The target is the regulator of sigma D from Celerinatantimonas, or possibly one domain of that protein. Its binding site is a helical surface where acidic side chains lie among aliphatic and aromatic ones.

Target sequence: MLKRVAQAQQRWGGASQVIDNWLAERSQLIVEYCQLVGQKQPKSMQKLPQLEQIQHFCHHLVDYVSTGHFGVFDQIIEDCQDYRRVHGYIQQLAPTTEIIVDFYDKYVEVSDLSELNEFIDTLGIIGESLENRFAIEDKLLAELYQHVVAEQAQTNP

The binder is an antibody Fv with heavy chain (HC) and light chain (LC) variable domains, starting from: VH: EVQLVESGGGLVQPGRSLRLSCAASGFPLHRYSMHWVRQAPGKGLEWVSGIAPLRSTTGYADSVKGRFTISRDNAKNSLYLQMNSLRAEDTALYYCAKYDGLYPRPDEDSNVWGQGTMVTVSS VL: DIQMTQSPSSVSASVGDRVTITCRATQGIRRGLAWYQQKPGKAPKLLIYAAIFLHSGVPSRFSGSGSGTDFTLTISSLQPEDFATYYCQQYSETSWTFGGGTKVEIK

Backbone model:
Amino acid sequence: MLKRVAQAQQRWGGASQVIDNWLAERSQLIVEYCQLVGQKQPKSMQKLPQLEQIQHFCHHLVDYVSTGHFGVFDQIIEDCQDYRRVHGYIQQLAPTTEIIVDFYDKYVEVSDLSELNEFIDTLGIIGESLENRFAIEDKLLAELYQHVVAEQAQTNP
Amino acid sequence: EVQLVESGGGLVQPGRSLRLSCAASGFPLHRYSMHWVRQAPGKGLEWVSGIAPLRSTTGYADSVKGRFTISRDNAKNSLYLQMNSLRAEDTALYYCAKYDGLYPRPDEDSNVWGQGTMVTVSS
Amino acid sequence: DIQMTQSPSSVSASVGDRVTITCRATQGIRRGLAWYQQKPGKAPKLLIYAAIFLHSGVPSRFSGSGSGTDFTLTISSLQPEDFATYYCQQYSETSWTFGGGTKVEIK
Repeated sequence: MLKRVAQAQQRWGGASQVIDNWLAERSQLIVEYCQLVGQKQPKSMQKLPQLEQIQHFCHHLVDYVSTGHFGVFDQIIEDCQDYRRVHGYIQQLAPTTEIIVDFYDKYVEVSDLSELNEFIDTLGIIGESLENRFAIEDKLLAELYQHVVAEQAQTNP
Repeated sequence: EVQLVESGGGLVQPGRSLRLSCAASGFPLHRYSMHWVRQAPGKGLEWVSGIAPLRSTTGYADSVKGRFTISRDNAKNSLYLQMNSLRAEDTALYYCAKYDGLYPRPDEDSNVWGQGTMVTVSS
Repeated sequence: DIQMTQSPSSVSASVGDRVTITCRATQGIRRGLAWYQQKPGKAPKLLIYAAIFLHSGVPSRFSGSGSGTDFTLTISSLQPEDFATYYCQQYSETSWTFGGGTKVEIK
């Protein structure tokens, strides 16, 4: 995940401040995920993840999804050449959004973590869902990039 | 079945308060942007207030800012509008509306409005 | 504050006519515009979102166009069930603004 974020920022960074901020949020989200996964392999079986850390990750997940939907995707549709294909990609995000929101609903107000194995499995599902989501989001960014390159070729003889 | 049912309307004197409720069924209300829209008798639609999906970010029309408060109770799957310092111009049918602003789901009814609850502010 | 100016305020048309309704925003709203249909005694029904996309179940005779500040709803061949008032709406996650409405009267 960190390599994919660096690649996205290298390819798409500077296209707009909104996209730059969004890619920075993606990087931060991945760091928090990795920290949760690392704590799930503690040296002590009695050490649980801090509930506040889980809650913070849940809030960041939904902030990331909201920033994409309300800040980035509308800008991509406006600026892209094939807005119907871009809209189709946005609709393909729905399965990953469902998984993220289900995780949020289950853990955002957690008062005890009685099933550690279930949490570990769910955290794995979140990791897979984020990888799938980032792949689709990168297709969205590629649609914008192809438009920008075409515009620059016409204006830079 | 996806449904929104408003309640809490009635006849009230200017300066008083009312609290409207909107009970959602068939979907988790907090996953959608939720809005109050009003329509005075014989008039057009006027947006009143909205609340973002998943978080507590809210917005208000200038005509109600400082007097009305939108809120959500996820455990009760319900949306609320607290209306203080009511005025005659607040008289309207108040709709609760669900909008699929966060993510489109091809197999869901993405836009649902209630039937409305009537608020009459008159001395 | 974004305001939405909708025109005409009413239109009389026959079944089969092409009807065009326009909406102008006071500021650029990109494609953050929706169109609604409201029949007497009923709640509004979404027709078009993101200025150009048909909502599920809406007949293909409805279409939307525009971006920025100028938007159009077109009914390509008016049907008897299209007698209604139509509203444009600017939307964001927590902020909406409606146009004044256009009443479409058959005949």

Numbering is sequential along each chain, and residues without an HC or LC label belong to the target. All structures and effects on binding are computed rather than measured, and may be mistaken. Each design is made from the running best, initially the starting Fv.

After HC Arg55Leu, the interface with the target is predicted to be less stable. HC Arg55, in CDR-H2, forms a salt bridge with Asp63 and lies against His59 and Val62. Leucine cannot pair with the carboxylate, which plausibly explains the loss, although the variant has no reliable pose from which to read new contacts.

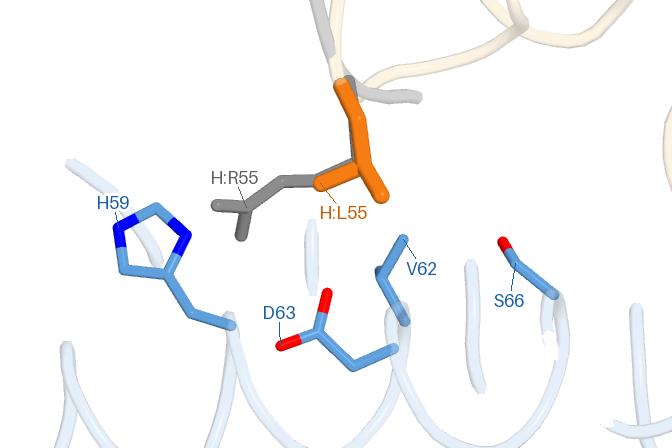
HC Arg55Leu near His59, Val62, Asp63 and Ser66, with the old side chain gray, the new one orange and target residues blue. Only one of the repeated predictions is pictured each time, with dashes for its possible hydrogen bonds; the text follows the consensus of the predictions, so the two can differ.

Assuming the binder acquires HC Leu54Val, the complex is expected to be less stable. This CDR-H2 leucine rests against Val62 and Val101 and makes a backbone hydrogen bond to Tyr104. The variant's placement is uncertain, but valine is shorter and may fail to span that hydrophobic patch.

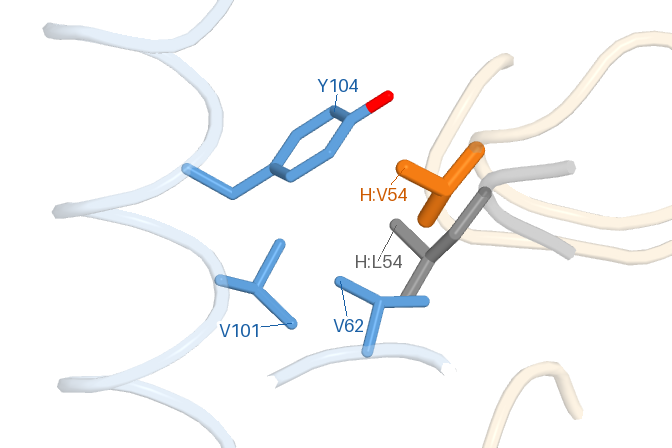
HC Leu54Val with target Val62, Val101 and Tyr104.

Swapping in HC Leu54Ser gives a weaker predicted binder. No dependable arrangement replaces the leucine's contacts with Val62, Val101 and Tyr104. Serine is small and polar, so both edits at this position suggest a need for nonpolar bulk with enough reach.

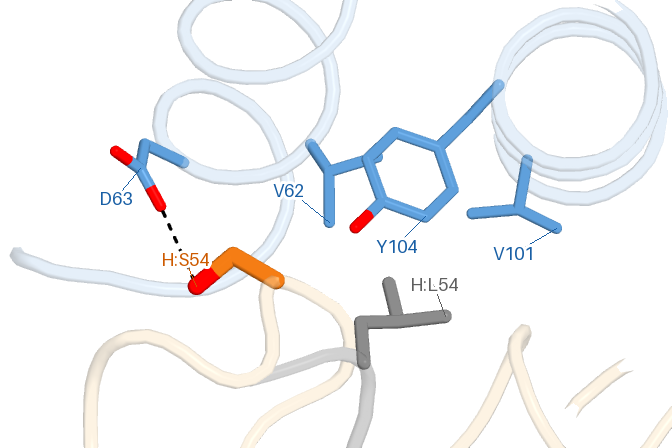
HC Leu54Ser with target Val62, Asp63, Val101 and Tyr104.

The computed effect of HC Tyr103Arg is reduced target engagement relative to the running best. The CDR-H3 tyrosine lies against Thr97, whereas the arginine design cannot be placed with confidence. A flexible, charged side chain may be a poor substitute for the ring's packing surface, even on an acidic target.

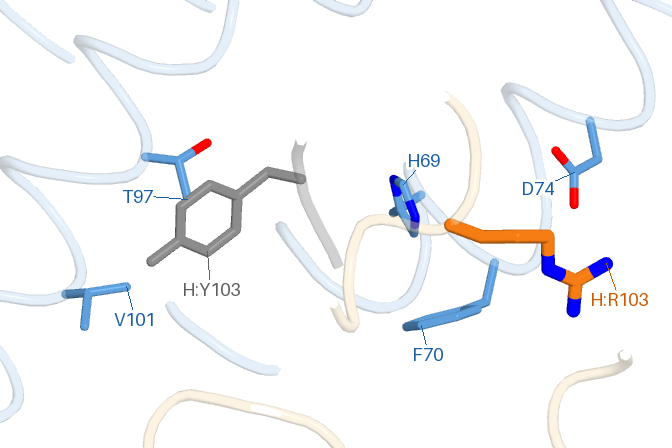
HC Tyr103Arg laid onto the earlier design's pose, near target His69, Phe70, Asp74 and Thr97.

The modelled interface after LC Tyr91Gln is less stable. This CDR-L3 tyrosine has no persistent contact with the target, and the variant's pose is unresolved, so contacts do not explain the result. The ring may instead support the neighbouring binding loops.

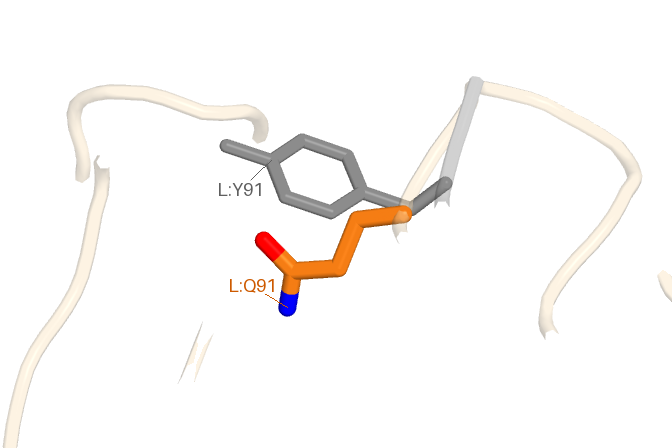
LC Tyr91Gln, with no target residue close enough to be drawn.

If the binder acquires HC Leu102Asn, the complex is predicted to lose stability. The CDR-H3 leucine sits against Val65, Ser66 and Phe70, while the asparagine design has no well-defined binding mode. Asparagine is similar in size, but its amide probably costs more to bury against this largely nonpolar surface.

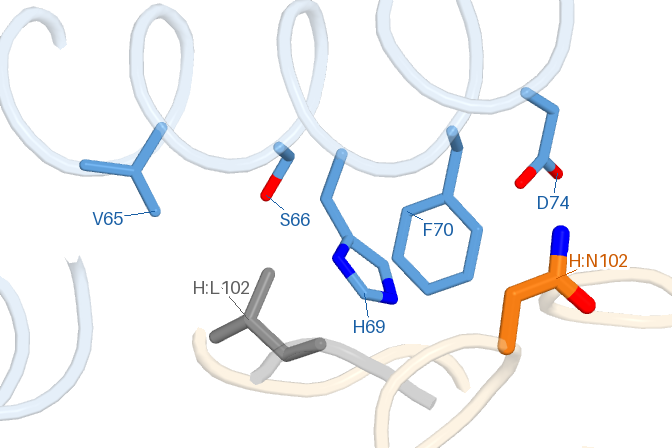
HC Leu102Asn laid onto the earlier design's pose, near target Val65, Ser66, His69 and Phe70.

With HC His30Trp and HC Gly101Thr swapped in together, the Fv ends up a far weaker predicted binder. HC His30, in CDR-H1, touches and hydrogen bonds to Asp105, and HC Gly101, in CDR-H3, makes a backbone hydrogen bond to His69. The new contacts cannot be assigned. Tryptophan may be too bulky beside Asp105, and threonine may restrict a loop shape that glycine allows, but neither effect is isolated.

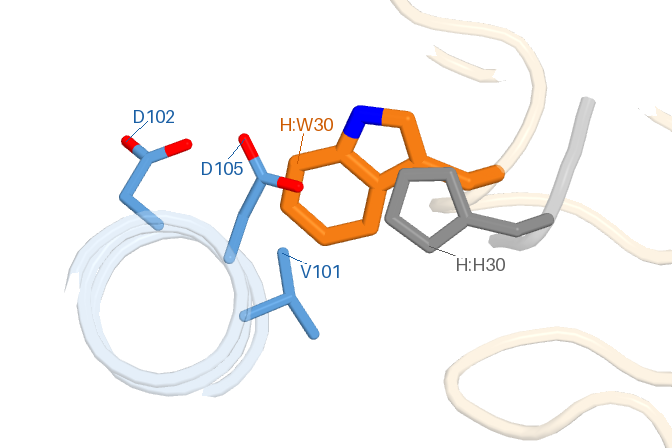
HC His30Trp with target Val101, Asp102 and Asp105.

The joint effect of HC Leu102Gly and LC Arg31Glu is a large reduction in predicted engagement. Glycine removes the side chain that meets Val65, Ser66 and Phe70. LC Arg31, in CDR-L1, only grazes Ile77 and Glu78, but a glutamate there could be repelled by the target's acids. The design yields no trustworthy pose, and either edit or both may be responsible.

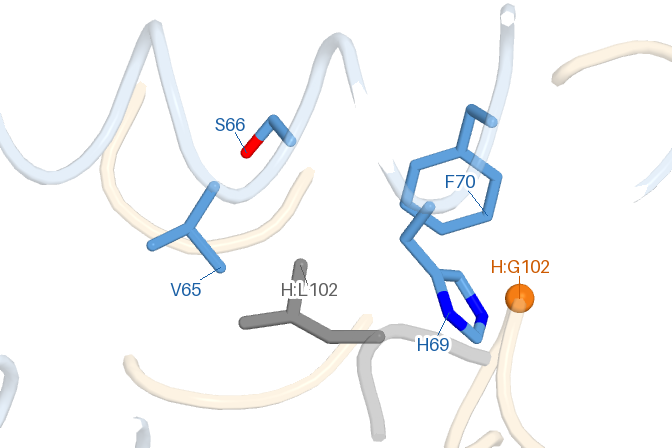
HC Leu102Gly laid onto the earlier design's pose, near target Val65, Ser66, His69 and Phe70.

After LC Glu93Gln, the interface is predicted to be about as stable as before. Neither side chain at this CDR-L3 position holds a lasting contact with the target. Elsewhere, Glu98 gains a salt bridge with HC Arg31 and a hydrogen bond with HC Tyr103, without evident net benefit. The edit is not kept.

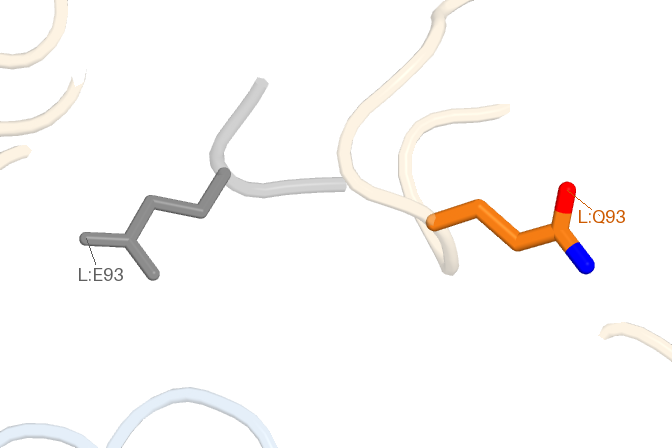
LC Glu93Gln, with the old binder laid onto the new pose and no target residue close enough to be drawn.

Assuming the binder takes on HC Tyr103Ile, the complex is expected to be about equally stable. Isoleucine keeps the contact with Thr97 and adds one with Glu98. LC Arg31 now meets Tyr83 and LC Phe53 meets Arg84, while HC Gly101 loses its hydrogen bond to His69. Set beside the arginine result, this suggests that the position needs hydrophobic surface but not necessarily a ring. The starting Fv remains the running best.

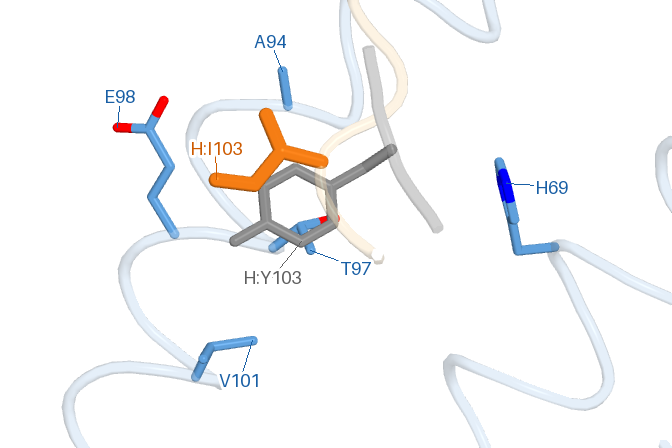
HC Tyr103Ile with target His69, Ala94, Thr97, Glu98 and Val101.

Swapping in HC Pro104Leu gives a stronger predicted binder. The CDR-H3 proline rests against Gln91, whereas leucine reaches Ile90 and makes a backbone hydrogen bond to Gln91. HC Arg55 also gains a hydrogen bond to His59, though HC Leu102 loses contact with Val65 and Ser66. Replacing proline frees the backbone and supplies a longer nonpolar side chain, either of which could help. This design becomes the running best.

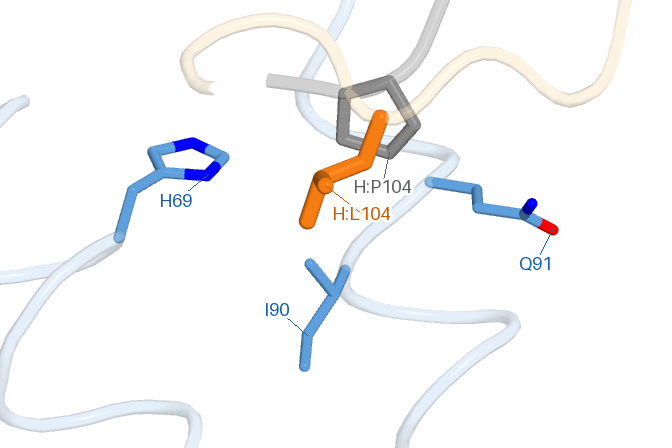
HC Pro104Leu with target His69, Ile90 and Gln91.

The computed effect of LC Ile29Ser is greatly improved engagement relative to the running best. The CDR-L1 isoleucine makes no consistent target contact, but serine lies against Glu78. Next to it, LC Arg30 gains a backbone hydrogen bond to Glu78 and contact with Tyr83, and LC Arg31 hydrogen bonds to the backbone of His69. The framework residue LC Tyr49 loses its hydrogen bond to His87. The small polar side chain plausibly lets the loop settle differently, so much of the benefit may come through its neighbours. The edit is carried forward with HC Pro104Leu.

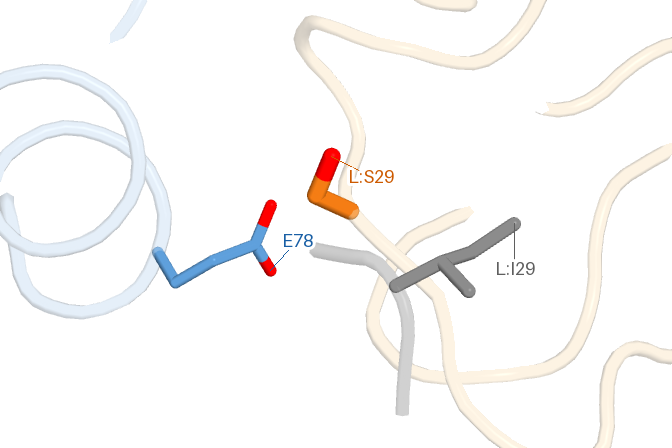
LC Ile29Ser beside target Glu78, with the old binder laid onto the new pose.

On this background, the modelled interface after HC Leu54Ser is far less stable. The leucine still lies against Val62 and Val101 in the running best, and the serine design again lacks a reliable pose. The gains in other loops apparently cannot replace this hydrophobic contact, and the leucine stays.

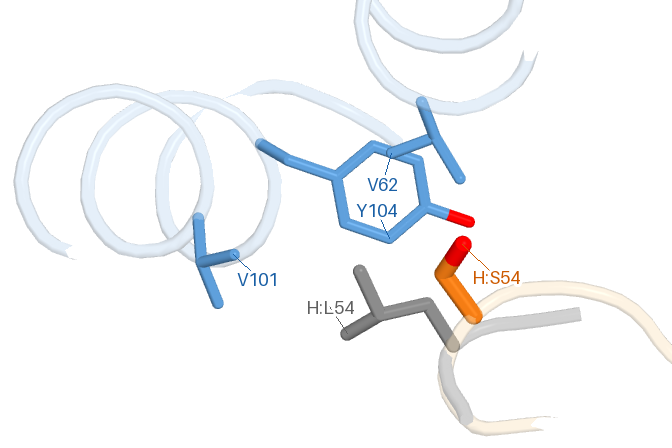
HC Leu54Ser laid onto the earlier design's pose, near target Val62, Val101 and Tyr104.

If the binder acquires both HC Ser33Glu and HC Tyr103Leu, the complex is predicted to be more stable. HC Ser33, in CDR-H1, has no regular target contact, while glutamate reaches Phe70, through packing rather than a salt bridge. In the running best, HC Tyr103 now lies against His69 and Phe70 and makes a backbone hydrogen bond to His69. Leucine keeps only the packing with His69, and the adjacent HC Leu102 gains contact with His69 and Phe70. A better collective fit around these rings is plausible, but neither edit can be credited alone. Both are kept.

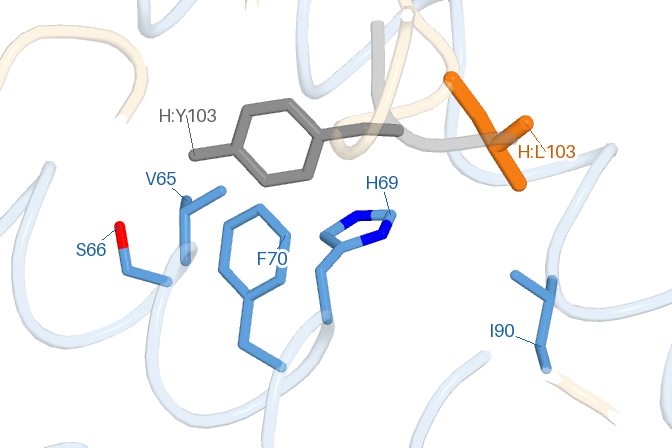
HC Tyr103Leu with target Val65, Ser66, His69, Phe70 and Ile90.

The best design overall combines HC Ser33Glu, HC Tyr103Leu, HC Pro104Leu and LC Ile29Ser. It is predicted to bind far better than the starting Fv, and its interface is modelled with confidence.

Final sequence: VH: EVQLVESGGGLVQPGRSLRLSCAASGFPLHRYEMHWVRQAPGKGLEWVSGIAPLRSTTGYADSVKGRFTISRDNAKNSLYLQMNSLRAEDTALYYCAKYDGLLLRPDEDSNVWGQGTMVTVSS VL: DIQMTQSPSSVSASVGDRVTITCRATQGSRRGLAWYQQKPGKAPKLLIYAAIFLHSGVPSRFSGSGSGTDFTLTISSLQPEDFATYYCQQYSETSWTFGGGTKVEIK

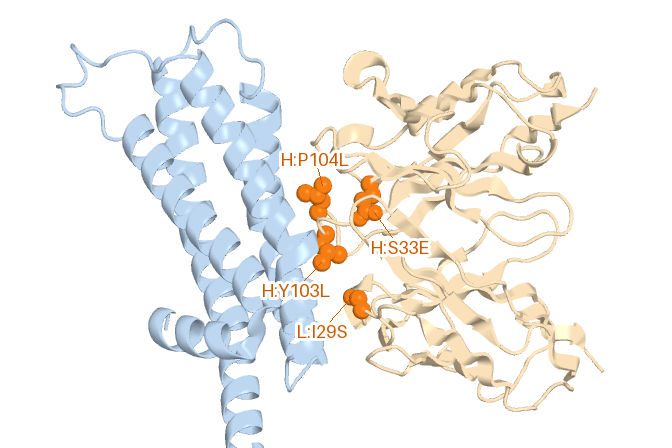
The whole final complex, with the target pale blue, the binder pale orange and side chains that differ from the start as orange spheres.

For this target, the predictions favor hydrophobic contacts flanked by partners for its acids. The best supported requirement is a nonpolar side chain with the reach of HC Leu54, against Val62, Val101 and Tyr104. In CDR-H3, the favored arrangement has HC Leu102 against His69 and Phe70, HC Leu103 against His69, and HC Leu104 against Thr97, its partner in the final model. HC Glu33 adds packing at Phe70, while LC Ile52 and LC Phe53 cover Tyr83 and Arg84.

Around these contacts, the models favor arginines: HC Arg55 pairs with Asp63, HC Arg31 with Asp102 and Asp105, HC Arg105 with Glu98, and LC Arg31 with Asp74. Of these, only HC Arg55 is tested by a single edit. A small polar residue is preferred over isoleucine at LC position 29, beside Glu78.

The predictions disfavor shortening HC Leu54, making HC Leu102 polar, placing arginine at HC position 103, trading HC Arg55 for leucine, or replacing LC Tyr91 with glutamine despite its lack of direct contact. Added bulk at HC positions 30 and 101 is strongly disfavored, as is glycine at HC position 102 with an acid at LC position 31, though each is assessed only as a pair.